# A minibinder against acyl-CoA binding protein 4

Target sequence: MVSFEEAAELAKNFSKKPTDSEFLEFYGLFKQATVGDVNIDKPGILDLKKKAMYEAWNAHKGLSKDAAKEAYVKVYEKYAPKYA

Starting binder, 93 residues: SAFLDSLSPGERKEYKKMIAVIIPLLIKERPKTKKELAQAQKDLKKAKAELKKNPTAASRAAVTATENEIMDLKVALAYLKSKLKLYQAHQAQ

Folding the sequences together gives this model.
Amino acid sequence: MVSFEEAAELAKNFSKKPTDSEFLEFYGLFKQATVGDVNIDKPGILDLKKKAMYEAWNAHKGLSKDAAKEAYVKVYEKYAPKYA
Amino acid sequence: SAFLDSLSPGERKEYKKMIAVIIPLLIKERPKTKKELAQAQKDLKKAKAELKKNPTAASRAAVTATENEIMDLKVALAYLKSKLKLYQAHQAQ
Repeated sequence: MVSFEEAAELAKNFSKKPTDSEFLEFYGLFKQATVGDVNIDKPGILDLKKKAMYEAWNAHKGLSKDAAKEAYVKVYEKYAPKYA
Repeated sequence: SAFLDSLSPGERKEYKKMIAVIIPLLIKERPKTKKELAQAQKDLKKAKAELKKNPTAASRAAVTATENEIMDLKVALAYLKSKLKLYQAHQAQ
């Protein structure tokens, strides 16, 4: 089982591009694992780029950093055979 | 659509008004974000070259900051694409 740090580095260098949905899941878990609960205000409906970051991150609110790291590694292990 | 079917007639009408406003914004924002991503990728290439030439705390921080910016822009593009597809499908119903 790779560490969170190893999984994050390897996922940056995937040889094939994950789907948008898969990429957003990696992103949200990474933010939860490294920062914790979402710490920006919910953006207005017209601030589409900040809304993207908020929604992907907020989906994991309540997970501890350690739980989010574990979840990230599981998602990495799920997709590494397909994209590494 | 299970989501549209879950709305009352009044809620469905208001939702369709909202997405009609948002769809043009999504269409407009995607190419702008693609352009920002392309620039950030160029900046990363420059930041990595500077790190290789002059490895300092500052040149390492510049690489990390640019990688984070690229991540954010990729997240934005994925979201814009997904939402545009979803809202256009709902608009057609």

The site on acyl-CoA binding protein 4 is mostly helical. Target residues Phe23, Leu24, Tyr27, Ala52 and Met53 form a hydrophobic patch facing binder helix 3, with Lys12 and Asp20 at its rim. Binder helix 2 meets target loop residues Ile45 and Leu46, and both helices reach target Leu48 and Lys49.

All structures and binding effects here are inferred by computation, not observed. Swaps are always made in the binder, and each variant is compared with the incumbent, the best design so far.

## Around target Lys49 and Ala52

In p.Leu25Phe/p.Tyr79Ile, the outgoing leucine grazes target Leu46 and Leu48, while the tyrosine lies against target Lys51, Ala52 and Glu55, hydrogen bonding to the last. Following these swaps, the binder is predicted to bind far less tightly. No reliable complex emerges. Losing the tyrosine's broad contact may be responsible, but the swaps cannot be separated.

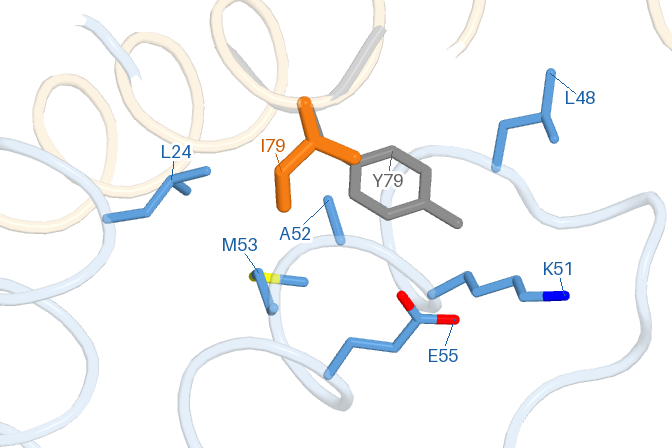
The p.Tyr79Ile swap, overlaid on the earlier pose near target Lys51, Ala52 and Glu55, with the old side chain gray, the new one orange and target residues blue. Only one of the repeated predictions is pictured each time, with dashes for its possible hydrogen bonds; a bond that most other predictions lack is treated as absent in the text.

Variant p.Glu36Ile replaces a glutamate that forms a salt bridge with target Lys49. The result is a large loss of predicted affinity. The binder can no longer be placed with confidence, which suggests that this charge pair helps anchor helix 2.

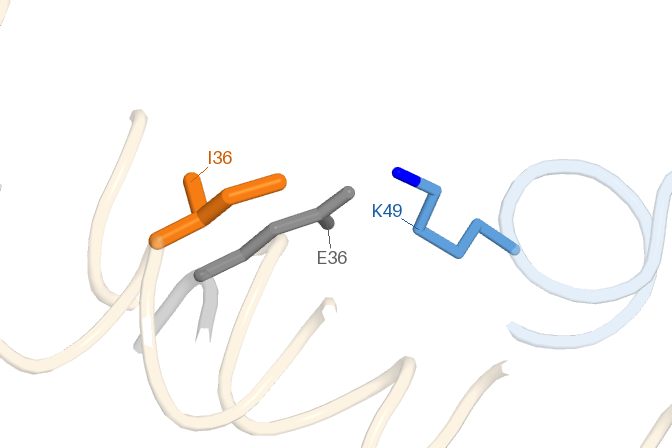
The p.Glu36Ile swap beside target Lys49.

## The Phe23 patch and its rim

In p.Ile22Val/p.Ala78Ile, the original isoleucine touches target Ile45, and the alanine touches target Asp20 and Leu24. Modelled association is strongly favored over the start, and this variant becomes the incumbent. Binder Val22 only skims the loop, while Ile78 keeps alanine's partners and adds target Phe23. The larger hydrophobic side chain plausibly fills unused space, although either swap could contribute.

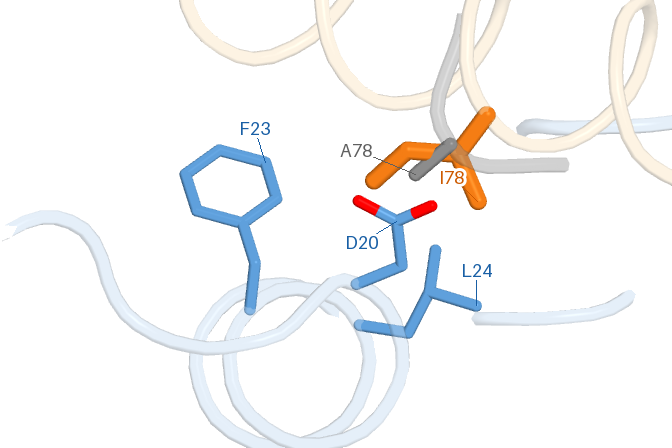
The p.Ala78Ile swap among target Asp20, Phe23 and Leu24.

Variant p.Glu67Asp/p.Lys74Phe changes a glutamate that pairs with target Lys12 near target Glu9, and a lysine resting on target Phe23. Predicted affinity stays about the same, and neither swap is kept. Binder Asp67 retains the salt bridge without the close like charge, and Phe74 still meets Phe23, so both seem to do much the same job as before.

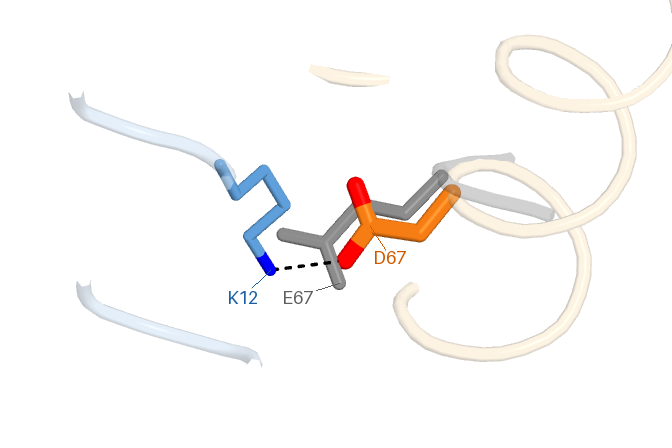
The p.Glu67Asp swap beside target Lys12.

Next, p.Met71Leu replaces a methionine lying against target Tyr27 and Phe30. This variant is expected to bind about as well, so methionine stays. Leucine reaches both rings and also target Phe23, suggesting that either aliphatic side chain suits this aromatic surface.

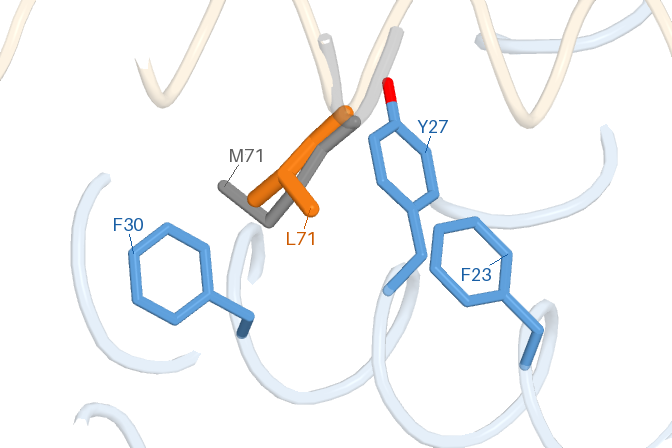
The p.Met71Leu swap with target Phe23, Tyr27 and Phe30.

## Where both helices meet target Leu48 and Lys49

In p.Ala76Trp/p.Lys81Gln, the alanine being replaced touches target Lys49, and the lysine forms a salt bridge with target Asp20. The pair is estimated to diminish binding sharply. There is no dependable structure to inspect, so crowding by tryptophan, loss of the charge pair, or both could be responsible.

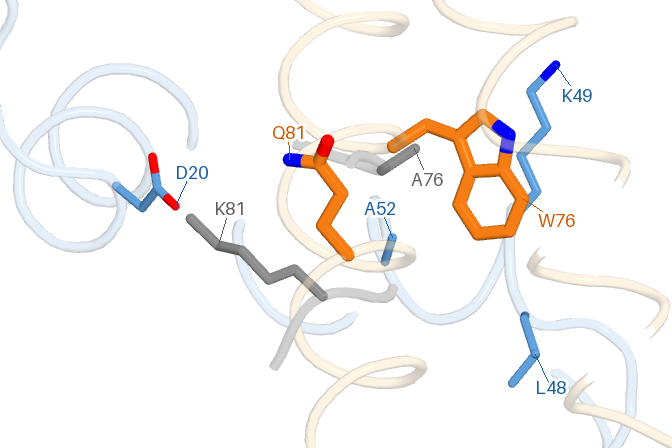
The p.Ala76Trp/p.Lys81Gln swaps with target Asp20, Leu48 and Lys49.

Variant p.Leu80Met changes a leucine that sits against target Leu48. Following this swap, the binder is predicted to bind more tightly, and Met80 is carried forward. Methionine keeps that contact, while binder Leu25 settles onto target Leu46 and Leu48. Binder Glu29 also meets Leu48, giving up its salt bridge to target Lys49. The flexible, unbranched side chain may let both helices close around the target's leucine.

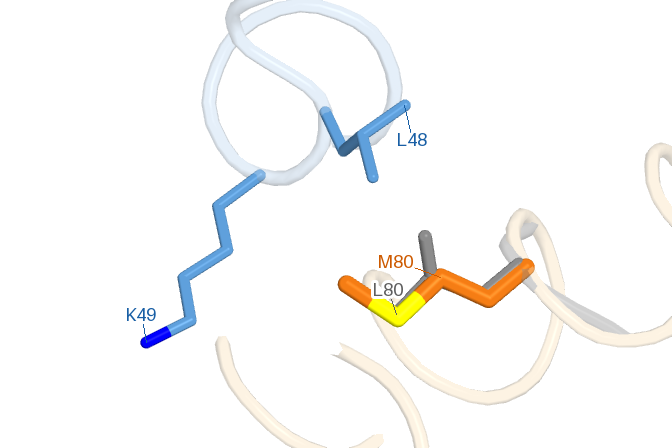
The p.Leu80Met swap near target Leu48 and Lys49.

In p.Val21Ile/p.Ala76Tyr, the old valine brushes target Leu46 and the alanine contacts target Lys49. The result is parity in predicted affinity, and the incumbent stands. Binder Ile21 remains peripheral, while Tyr76 reaches target Leu48 as well as Lys49. Elsewhere, binder Leu25 loses its packing and Val22 shifts from target Ile45 to Leu48, so gains and losses may cancel. Position 76 can apparently accommodate a ring.

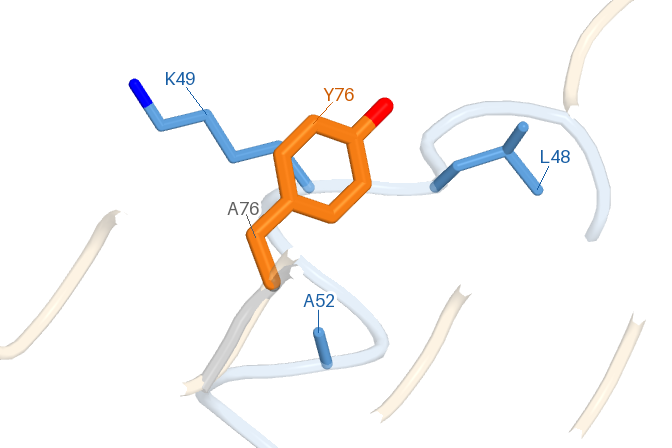
The p.Ala76Tyr swap with target Leu48, Lys49 and Ala52.

## Between the target's loop and its aromatic residues

Variant p.Glu36Trp/p.Asp72Val replaces two acids. The glutamate pairs with target Lys49, and the aspartate hydrogen bonds to target Tyr27 and touches Met53. Computed association is strongly disfavored relative to the incumbent, and the binding geometry is unresolved. This fits the earlier result at position 36, so it says little about binder Asp72 alone.

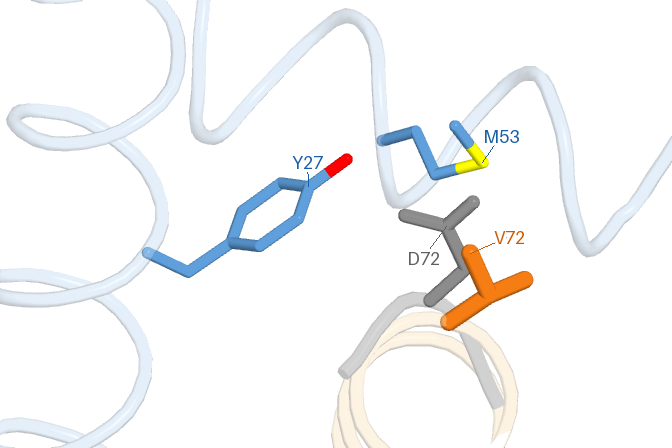
The p.Asp72Val swap beside target Tyr27 and Met53.

In p.Leu26Ile/p.Lys74Ile, the outgoing leucine contacts target Leu48 and the lysine contacts target Phe23. Predicted affinity goes up, and both swaps enter the incumbent. Each isoleucine keeps its predecessor's partner, and binder Met71 now reaches Phe23 too. A closer hydrophobic fit is a reasonable explanation, but this comparison cannot assign it to either swap.

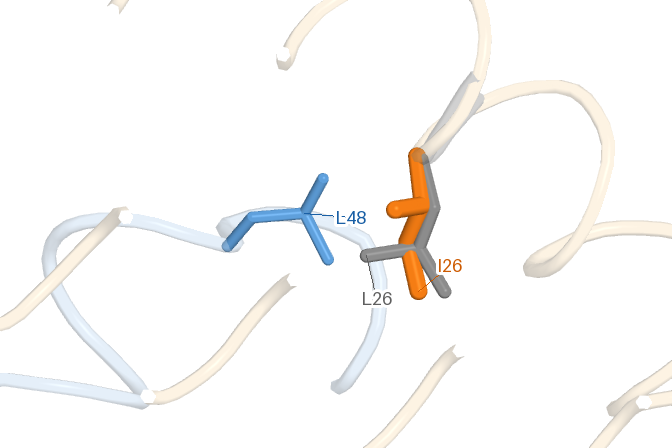
The p.Leu26Ile swap beside target Leu48.

Variant p.Val75Met alters a valine surrounded by target Phe23, Leu24, Tyr27 and Ala52. Put simply, it is expected to bind worse. Methionine extends to target Ala56 but loses Phe23, suggesting that the middle of the patch suits a compact, branched side chain better than a long one.

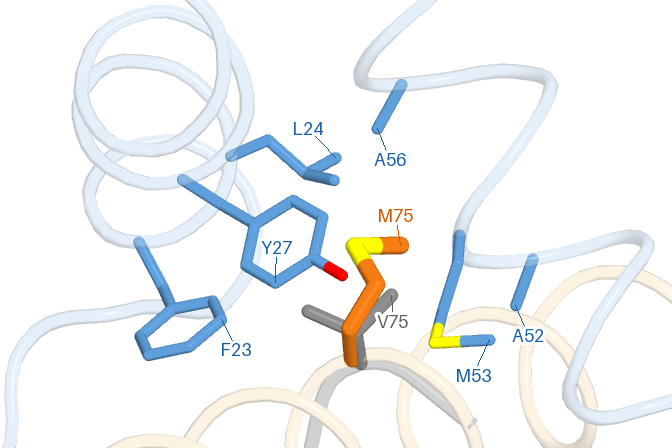
The p.Val75Met swap among target Phe23, Leu24, Tyr27, Ala52 and Ala56.

With p.Leu25Val, a leucine lying on target Leu46 and Leu48 becomes shorter. The swap is estimated to leave binding essentially unchanged and is not kept. Valine holds both partners, and binder Val21 and Val22 now contact target Leu46, perhaps making up for the smaller side chain.

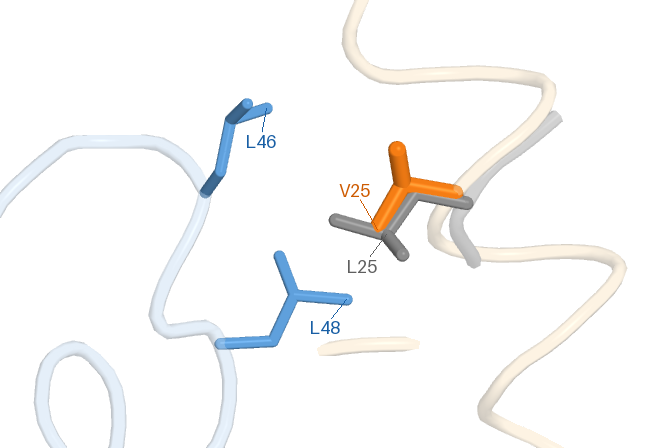
The p.Leu25Val swap near target Leu46 and Leu48.

Variant p.Leu25Glu/p.Ile74Lys puts charges in place of that same leucine and the isoleucine on target Phe23. Following these swaps, the binder is predicted to bind about as tightly as the incumbent, which stays. Both new residues keep the old partners, probably through their methylene groups, though binder Met71 loses Phe23. The tolerance of lysine hints that binder Ile26 mattered in the earlier gain, but the accompanying swap leaves that open.

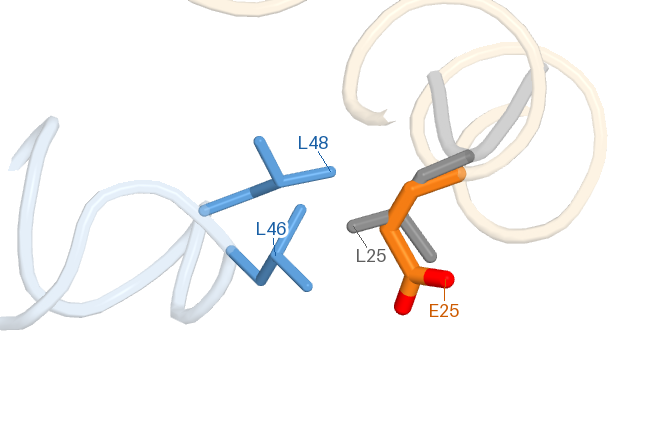
The p.Leu25Glu swap near target Leu46 and Leu48.

## Along binder helix 3

Variant p.Ile78Tyr replaces the isoleucine that spans target Asp20, Phe23 and Leu24. The result is a loss of predicted affinity. Tyrosine keeps Asp20 and Phe23 but misses Leu24, perhaps because a flat ring follows this surface less closely.

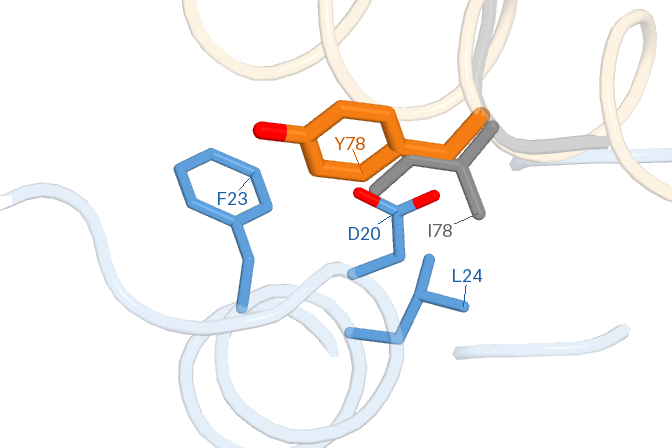
The p.Ile78Tyr swap with target Asp20, Phe23 and Leu24.

In p.Ile78Met, the same isoleucine, with the same neighbors, gives way to an unbranched chain. Modelled association is disfavored relative to the incumbent. Methionine touches all the same target residues, so the contacts do not explain the drop. One possibility is the greater cost of holding a flexible chain still.

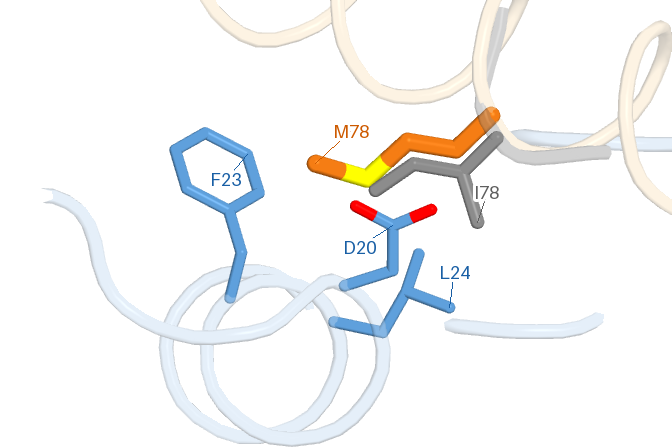
The p.Ile78Met swap with target Asp20, Phe23 and Leu24.

Variant p.Glu67Arg/p.Val75His changes the glutamate paired with target Lys12 and the valine nestled among target Phe23, Leu24, Tyr27 and Ala52. Predicted affinity goes down steeply. Arginine forms a salt bridge with target Glu9 but sits near Lys12, exchanging one repulsion for another. Histidine loses Phe23, as does binder Met71. A polar ring in the hydrophobic center is a likely liability, though the charge reversal may share the blame.

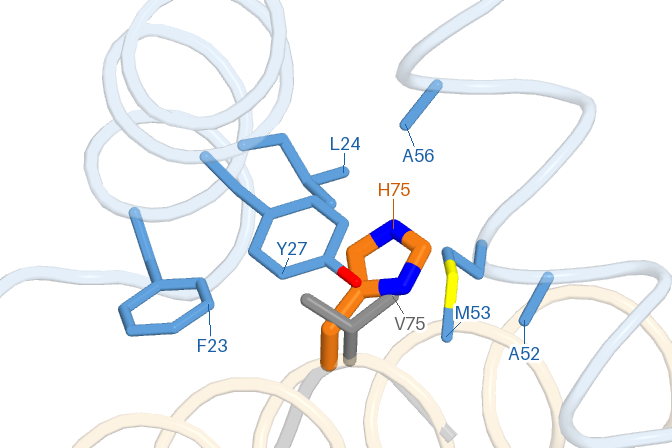
The p.Val75His swap among target Phe23, Leu24, Tyr27 and Ala52.

In p.Ile78Ala/p.Met80Leu, the starting residues replace the isoleucine on target Asp20, Phe23 and Leu24 and the methionine on target Leu48. This variant is expected to bind far worse. Alanine falls short of Phe23, and binder Leu25 and Ile26 both lose Leu48, even as binder Glu29 regains its salt bridge to target Lys49. Hydrophobic packing appears to be worth more here than that charge pair.

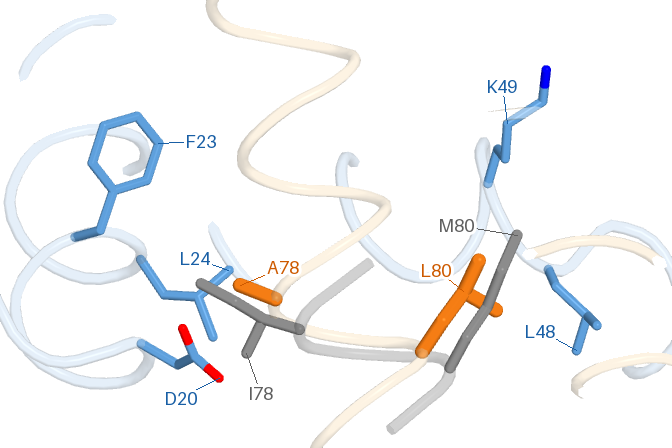
The p.Ile78Ala/p.Met80Leu swaps with target Asp20, Phe23, Leu24 and Leu48.

Variant p.Glu29Phe/p.Met71Tyr replaces a glutamate against target Leu48 and a methionine across target Phe23, Tyr27 and Phe30. The pair is estimated to diminish binding. The new phenylalanine makes only glancing contact with Leu48, and the tyrosine misses Phe30. Either rigid ring may fit less well than the flexible chain it replaces.

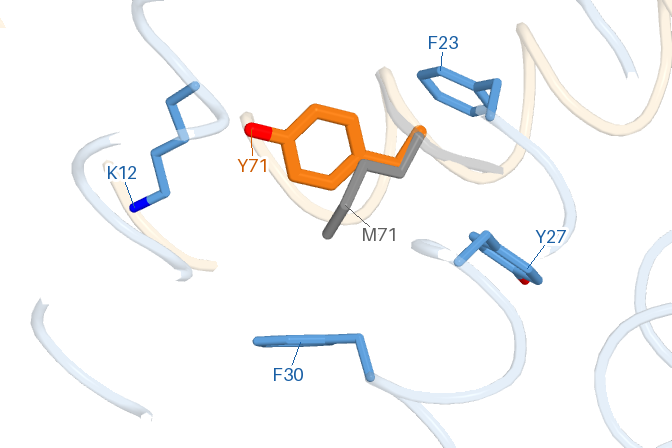
The p.Met71Tyr swap with target Lys12, Phe23, Tyr27 and Phe30.

## The interface as a whole

The best design overall carries p.Ile22Val/p.Leu26Ile/p.Lys74Ile/p.Ala78Ile/p.Leu80Met. It is predicted to bind far better than the start, and its interface is modelled with confidence.

Final binder: SAFLDSLSPGERKEYKKMIAVVIPLIIKERPKTKKELAQAQKDLKKAKAELKKNPTAASRAAVTATENEIMDLIVALIYMKSKLKLYQAHQAQ

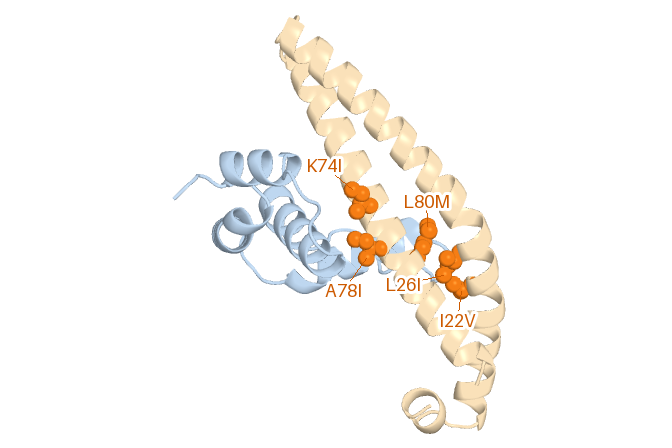
The final complex, with the target pale blue, the binder pale orange and side chains that differ from the start as orange spheres.

Over the target's Phe23 patch, the predictions favor aliphatic side chains of well-matched size: valine at binder position 75, isoleucine at 78, and methionine or leucine at 71. Around target Leu48 they favor binder Met80, with Ile26 supported only as part of a pair. Binder positions 25 and 74 appear more permissive, accepting both hydrophobic and charged residues.

Among polar contacts, the predictions most clearly favor keeping binder Glu36 opposite target Lys49. It is also prudent to retain binder Asp72, Tyr79, Lys81 and an acid at 67, although none is tested alone. The choices to avoid are a hydrophobic residue at 36, methionine at 75, and tyrosine or methionine at 78. Paired swaps also argue against histidine at 75, alanine at 78, and aromatic rings at 29 and 71 together.